Interviewer: The target is a DUF1871 domain-containing protein from Planctomycetaceae: MKLNIENRKYEFVLRSLHERWDPIGIYSEDAPYDEYARYASGVIKLLELGSQVNEIYDYLFSVETLSIGLKGDPKRTLEFAEWIKDSYSDEFK

The starting minibinder is: SEARRRAEEELRRSEEKLEKVVKRYPPEEALRASKFLIRDFVEGTGSSEEAFEALLEYVLELIRARQ

Backbone model:
């Protein structure tokens, strides 16, 4: 029961990072989910702590710019941070 | 032979990601993000430094072709 819920949370955030954020643009139907897998745990921790949208945004923008090396897209990343905070809350009430 | 097929599929997927990055971003960003992807591939598959260099050369060819 508890493990099943934790797996569902991980899968939800992992898929969301690939399907809805995807700053590199590498998502495809059959691709492994490992490009952003390392960051899913960080996002879950922020969500579980009740972090604000700007805190989730700051984490993801640092991944884009510092880890991956892109210039970053503030609008896309902020919109995703807003979406994942709302959607995670709705999915796991 | 199965190990060879799996390695070839993983390489092909990596090349597809690199193609997408080079098409999406200007050369400097594309190169940086491609190096990130190649490091991820090499570490995930246990590939050699020769594999890293081959994929990097592939990226440089892609960037040149789009100039």
């Amino acid at each position: 029961m508890k493990l099943n819920i934790e797996n569902r949370k991980y899968e939800f955030v992992l898929r969301s990072l690939h399907e809805r954020w995807d700053p590199i643009g590498i998502y495809s139907e059959d691709a492994p989910y490992d490009e952003y897998a390392r960051y899913a745990s960080g996002v879950i921790k922020l969500l579980e702590l009740g972090s604000q949208v700007n805190e989730i945004y700051d984490y993801l923008f640092s991944v884009e710019t510092l880890s991956i090396g892109l210039k970053g897209d503030p609008k896309r990343t902020l919109e995703f941070a807003e979406w994942i905070k709302d959607s995670y809350s709705d999915e796991f009430k | 032979s199965e190990a060879r097929r799996r390695a070839e599929e993983e390489l092909r997927r990596s090349e597809e990601k690199l193609e997408k990055v080079v098409k999406r971003y200007p050369p400097e960003e594309a190169l940086r993000a491609s190096k990130f992807l190649i490091r991820d591939f090499v570490e995930g598959t246990g590939s050699s430094e020769e594999a890293f260099e081959a994929l990097l050369e592939y990226v440089l060819e892609l960037i040149r072709a789009r100039q």

Designer: All structures and binding changes here are computed predictions, not measurements.

Interviewer: The first step changes the binder's Lys20 to Tyr and Ala33 to Thr. They touch target Ile26 and Leu70, respectively. True or false: predicted binding improves.

Designer: False, it falls sharply. No reliable pose emerges, so the cause is unclear.

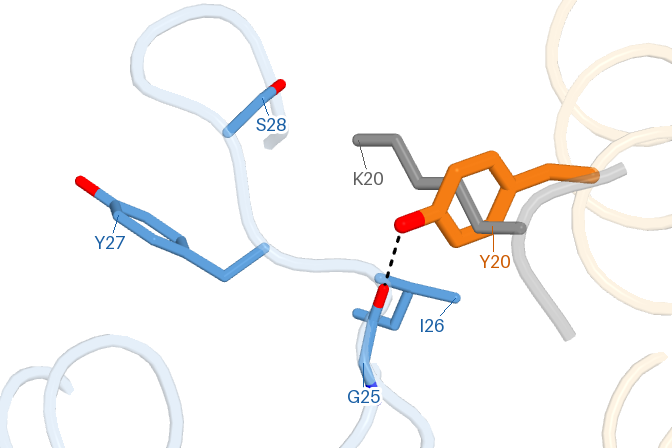
Lys20 to Tyr near target Ile26 and Tyr27, with the old side chain gray, the new orange and target residues blue. Dashes in these pictures mark polar contacts in a single prediction; the discussion ignores those that don't recur across predictions.

Interviewer: Does modelled binding survive Arg24 to Lys with Asp40 to Asn? Arg24 rests on target Gly25 near Arg76; Asp40 sits near target Glu35.

Designer: Yes, and it improves greatly. Asn40 hydrogen-bonds to target Glu35 and Arg38, while Lys24 only grazes the target. Relieving like-charge repulsion at both sites probably helps. This becomes the template for further substitutions.

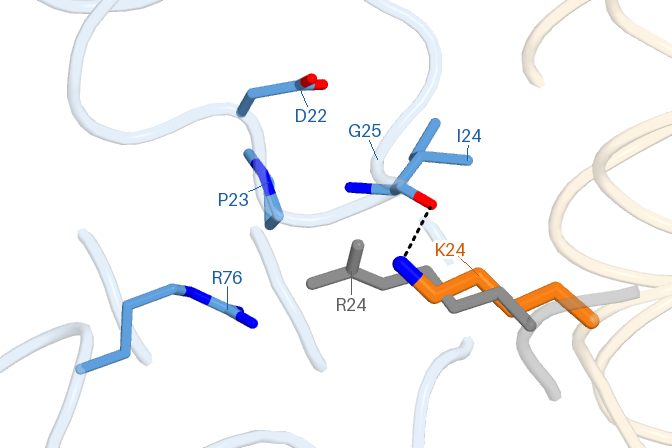
Arg24 to Lys near target Gly25 and Arg76.

Interviewer: Lys17 touches target Ile26 and salt-bridges Asp34 and Glu35; Arg32 hydrogen-bonds to target Gly69's backbone. What affinity change is expected for Lys17 to Phe with Arg32 to Tyr?

Designer: A large decrease. Both rings touch the target, but those polar bonds vanish. The acidic patch probably prefers a positive partner.

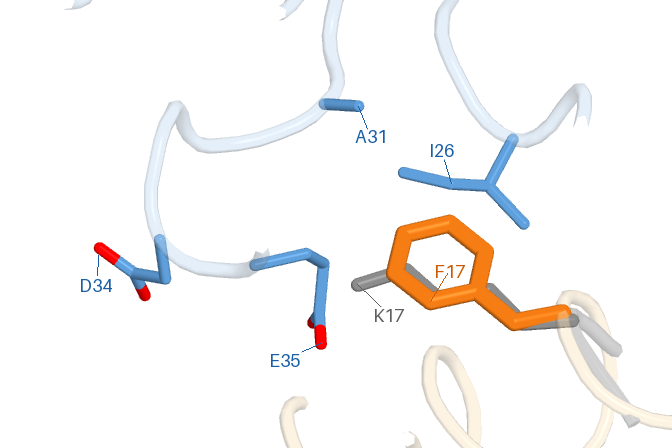
Lys17 to Phe near target Ile26, Asp34 and Glu35.

Interviewer: Take Tyr25 to Pro with Glu29 to Leu. Both originals touch target Leu70 and hydrogen-bond to target backbone, Tyr25 at Pro23 and Ile24, Glu29 at Lys71. True or false: predicted binding improves.

Designer: False, it is far weaker, with no dependable pose. Neither new side chain can make those bonds, and proline may distort the binder's loop.

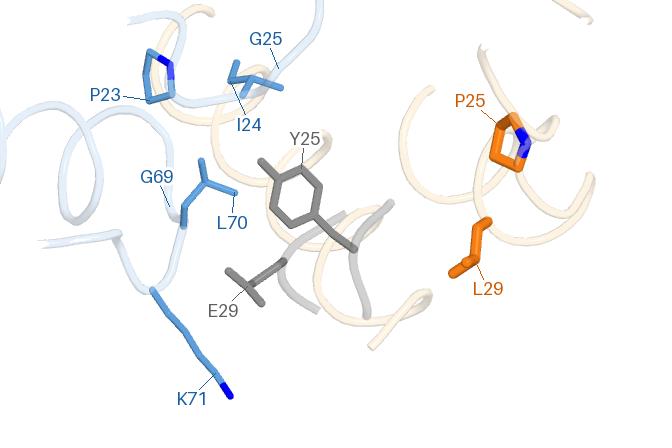
Tyr25 to Pro and Glu29 to Leu, overlaid on the template's pose near target Ile24, Leu70 and Lys71.

Interviewer: Does modelled binding survive Phe36 to Tyr with Leu37 to Asp? Phe36 nestles against target Ile24, Tyr39 and Ile68, and Leu37 against target Ile24 and Glu35.

Designer: No, it weakens greatly, although Tyr36 hydrogen-bonds to target Glu35 and Tyr39. Asp37 gives up hydrophobic contact and puts negative charge beside Glu35, a plausible penalty.

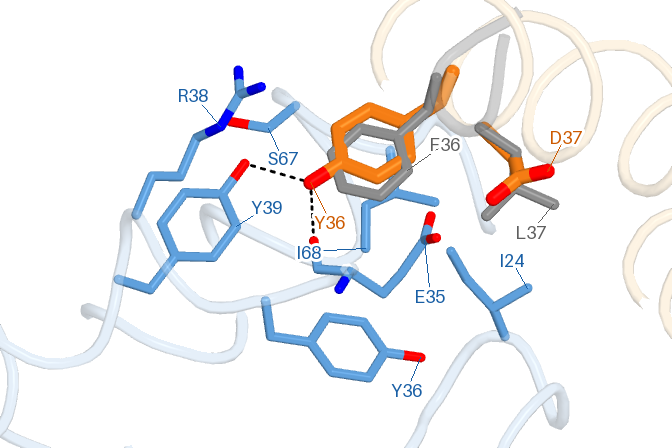
Phe36 to Tyr and Leu37 to Asp near target Ile24, Glu35 and Tyr39.

Interviewer: What is expected when Phe36 to Tyr comes with Glu29 to Lys, altering the contact with target Leu70 and Lys71?

Designer: A large affinity decrease. Lys29 still touches Lys71 but loses the backbone bond and Leu70. Tyr36 bonds to target Glu35's backbone but leaves Tyr39. The hydroxyl may suit this site poorly, though it is never tested alone.

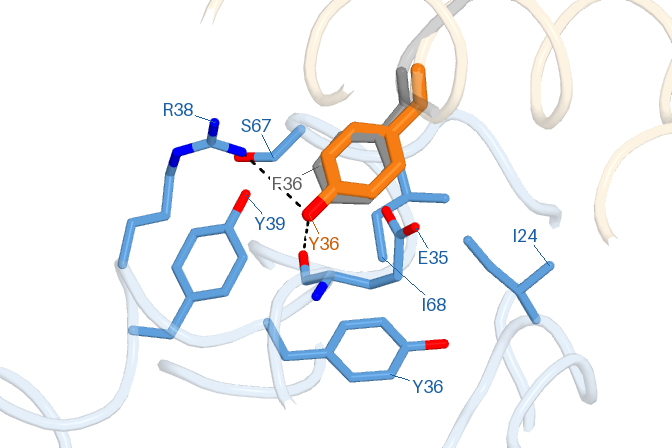
Phe36 to Tyr near target Ile24, Tyr39 and Ile68.

Interviewer: Consider Val21 to Ala with Tyr25 to His. Val21 brushes target Ile24 and Ile26; Tyr25 lies against target Ile24 and Leu70. True or false: predicted binding improves.

Designer: True, and this becomes the template. His25 keeps that packing and the Ile24 backbone bond, while binder Lys24 settles onto target Gly25, and binder Ala33 onto Ile24. Smaller side chains may allow a closer fit.

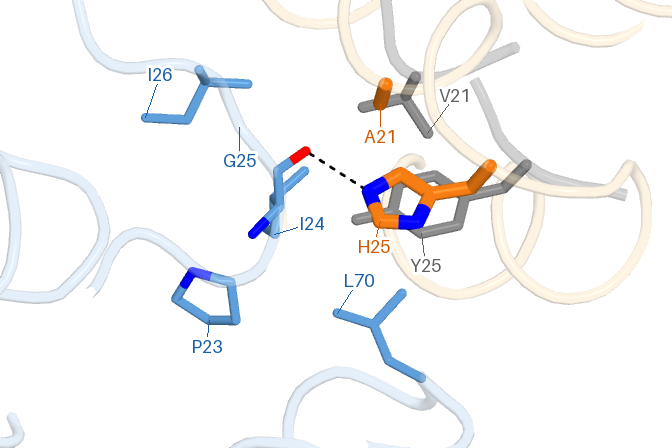
Tyr25 to His and Val21 to Ala near target Ile24, Ile26 and Leu70.

Interviewer: Does modelled binding survive Arg32 to Lys with Glu43 to Arg? Arg32 bonds to target Gly69, and Glu43 salt-bridges target Arg38.

Designer: Yes, essentially intact, so the template stays. Lys32 touches Gly69 without bonding, and Arg43 faces a like charge. Neither original bond seems essential.

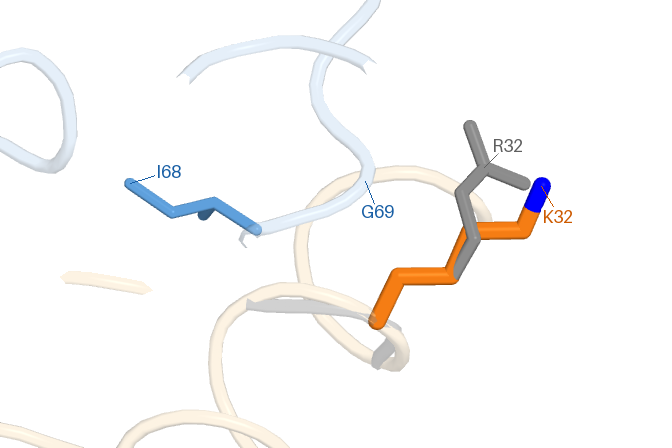
Arg32 to Lys near target Ile68 and Gly69.

Interviewer: What is expected for Glu29 to Arg with Glu43 to Ala? The originals bond to target Lys71's backbone and Arg38, respectively.

Designer: An affinity decrease. Ala43 loses contact, and Arg29 bonds to target Gly69's backbone instead of Lys71's, while binder Arg32 loses its bond there. Since Glu43 looked dispensable, position 29 is the likelier cause.

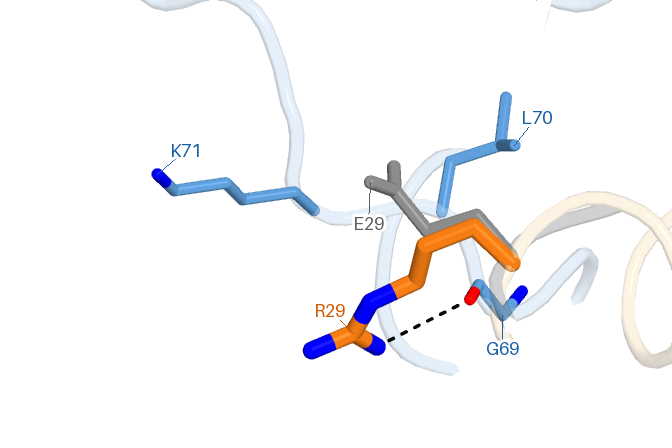
Glu29 to Arg near target Gly69, Leu70 and Lys71.

Interviewer: Take Lys23 to Arg with Asn40 to Asp. Lys23 has no lasting target contact; Asn40 bonds to target Glu35 and Arg38. True or false: predicted binding improves.

Designer: False, it weakens. Arg23 stays clear of the target. Asp40 salt-bridges Arg38, but repulsion from target Asp34 and Glu35, plus the lost Glu35 bonds, probably outweighs that.

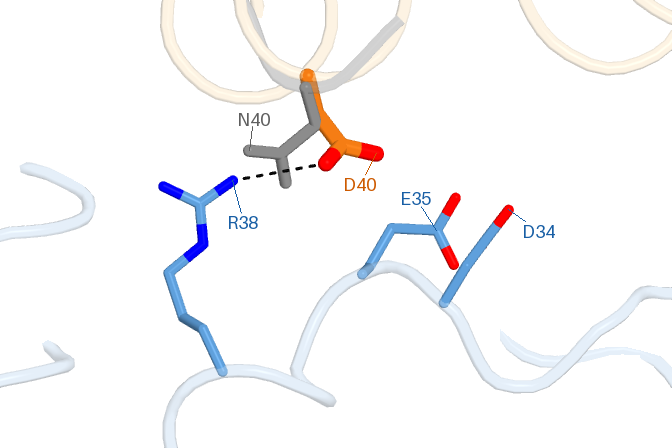
Asn40 to Asp near target Asp34, Glu35 and Arg38.

Interviewer: Does modelled binding survive Ala33 to Asn with Phe36 to Leu? Both originals touch target Ile24, and Phe36 also meets Tyr39 and Ile68.

Designer: No, it drops steeply, leaving no trustworthy pose. Leucine may underfill the ring's space, or asparagine may crowd a hydrophobic spot.

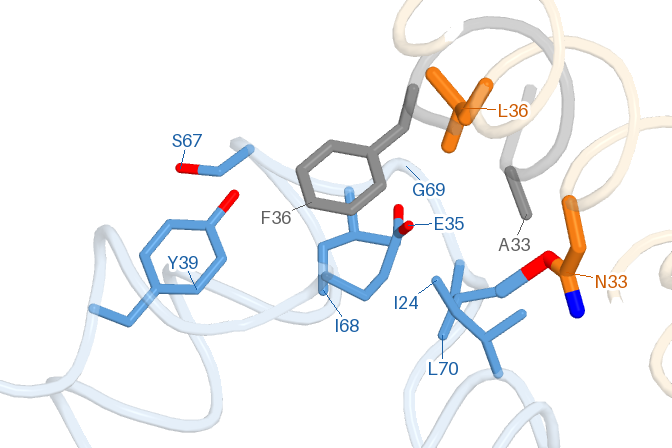
Phe36 to Leu and Ala33 to Asn near target Ile24, Tyr39 and Ile68.

Interviewer: What is expected for Leu37 to Met with Asn40 to Phe? Leu37 touches target Ile24, Ile26 and Glu35; Asn40 bonds to target Glu35 and Arg38.

Designer: An affinity decrease. Met37 keeps both isoleucines, while Phe40 lies against target Asp34 and Glu35 without hydrogen bonds. Binder Lys17 also loses its Asp34 bridge. This charged patch seems to want polar partners.

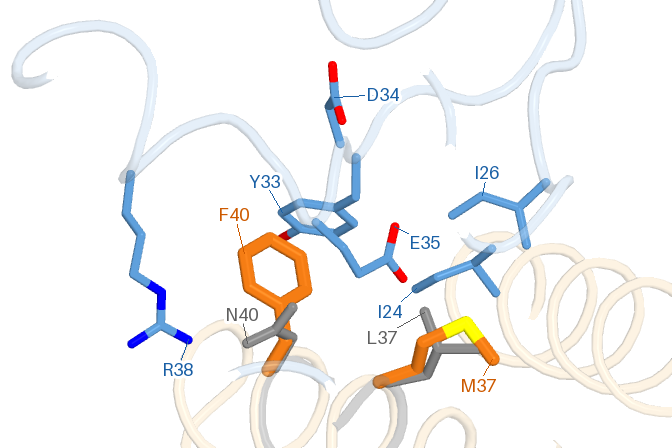
Asn40 to Phe and Leu37 to Met near target Ile24, Asp34 and Glu35.

Interviewer: Consider Arg32 to Gln with Ala33 to Tyr, at the contacts with target Gly69 and Ile24, respectively. True or false: predicted binding improves.

Designer: False, it is much weaker, although Tyr33 adds contacts with target Ile68 and Glu35. Gln32 loses the Gly69 bond, but so did lysine without evident cost, so bulk at 33 is the likelier problem.

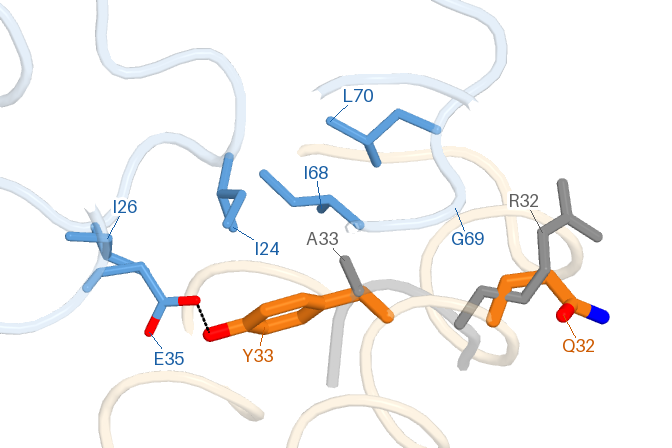
Ala33 to Tyr and Arg32 to Gln near target Ile24, Glu35 and Gly69.

Interviewer: Does modelled binding survive Arg4 to Glu with Glu16 to Arg? Neither original steadily touches the target.

Designer: Yes, about unchanged, and the template stands. The replacements make no lasting contact either, which probably explains it.

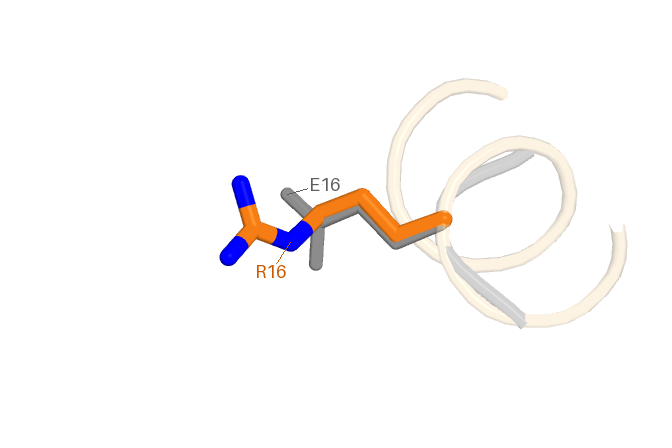
Glu16 to Arg, with no target residue close enough to draw.

Interviewer: What affinity change is expected for Arg6 to Glu with Ala51 to Val? Both originals lie off the interface.

Designer: None to speak of, likely because both replacements also stay away from the target. Neither is kept.

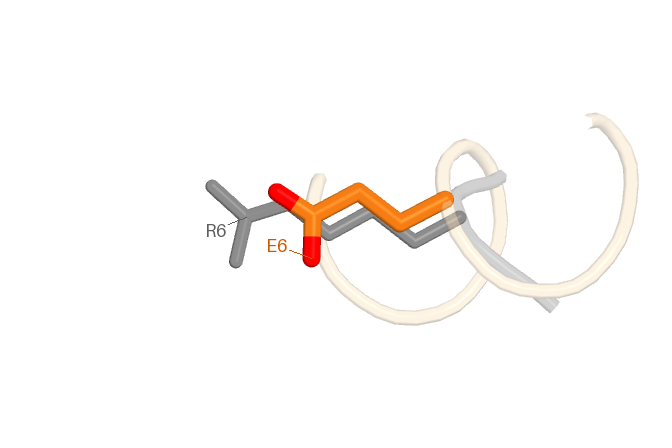
Arg6 to Glu, with no target residue nearby.

Interviewer: Take Arg13 to Leu with His25 to Ile. Arg13 rests on target Pro32; His25 touches target Ile24 and Leu70 and bonds to Ile24's backbone. True or false: predicted binding improves.

Designer: False, it falls sharply, without a credible pose. Isoleucine's side chain cannot make that bond, though losing Arg13 may also matter.

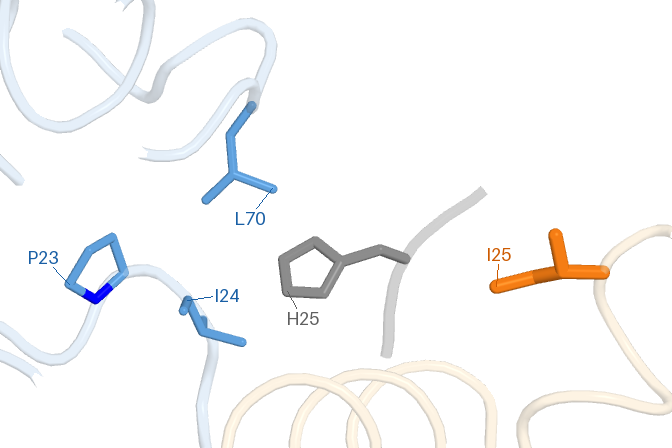
His25 to Ile, overlaid on the template's pose near target Pro23, Ile24 and Leu70.

Interviewer: Which design comes out best?

Designer: The one carrying Val21 to Ala, Arg24 to Lys, Tyr25 to His and Asp40 to Asn, predicted to bind far better than the start: SEARRRAEEELRRSEEKLEKAVKKHPPEEALRASKFLIRNFVEGTGSSEEAFEALLEYVLELIRARQ

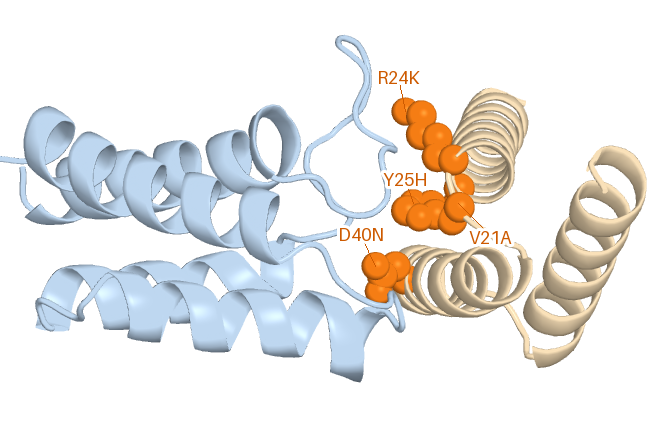
The final complex, target pale blue and binder pale orange, with changed side chains as orange spheres.

Interviewer: What does this target want from a binder?

Designer: The substitutions came in pairs, so individual roles are inferred. The predictions favor a hydrophobic center around target Ile24: a small Ala33, an aromatic Phe36 and a nonpolar Leu37. Nearby, they favor a hydrogen-bonding ring at binder position 25, with histidine accompanied by Ala21 and Lys24.

Around that center, they favor positive Lys17 against target Asp34 and Glu35, neutral, polar Asn40 linking target Glu35 and Arg38, and Glu29 at target Lys71's backbone. Binder positions 32 and 43 allow some latitude. Avoid acids facing Glu35, positive charge at 29, larger residues at 33, and trading polar bonds for hydrophobic bulk.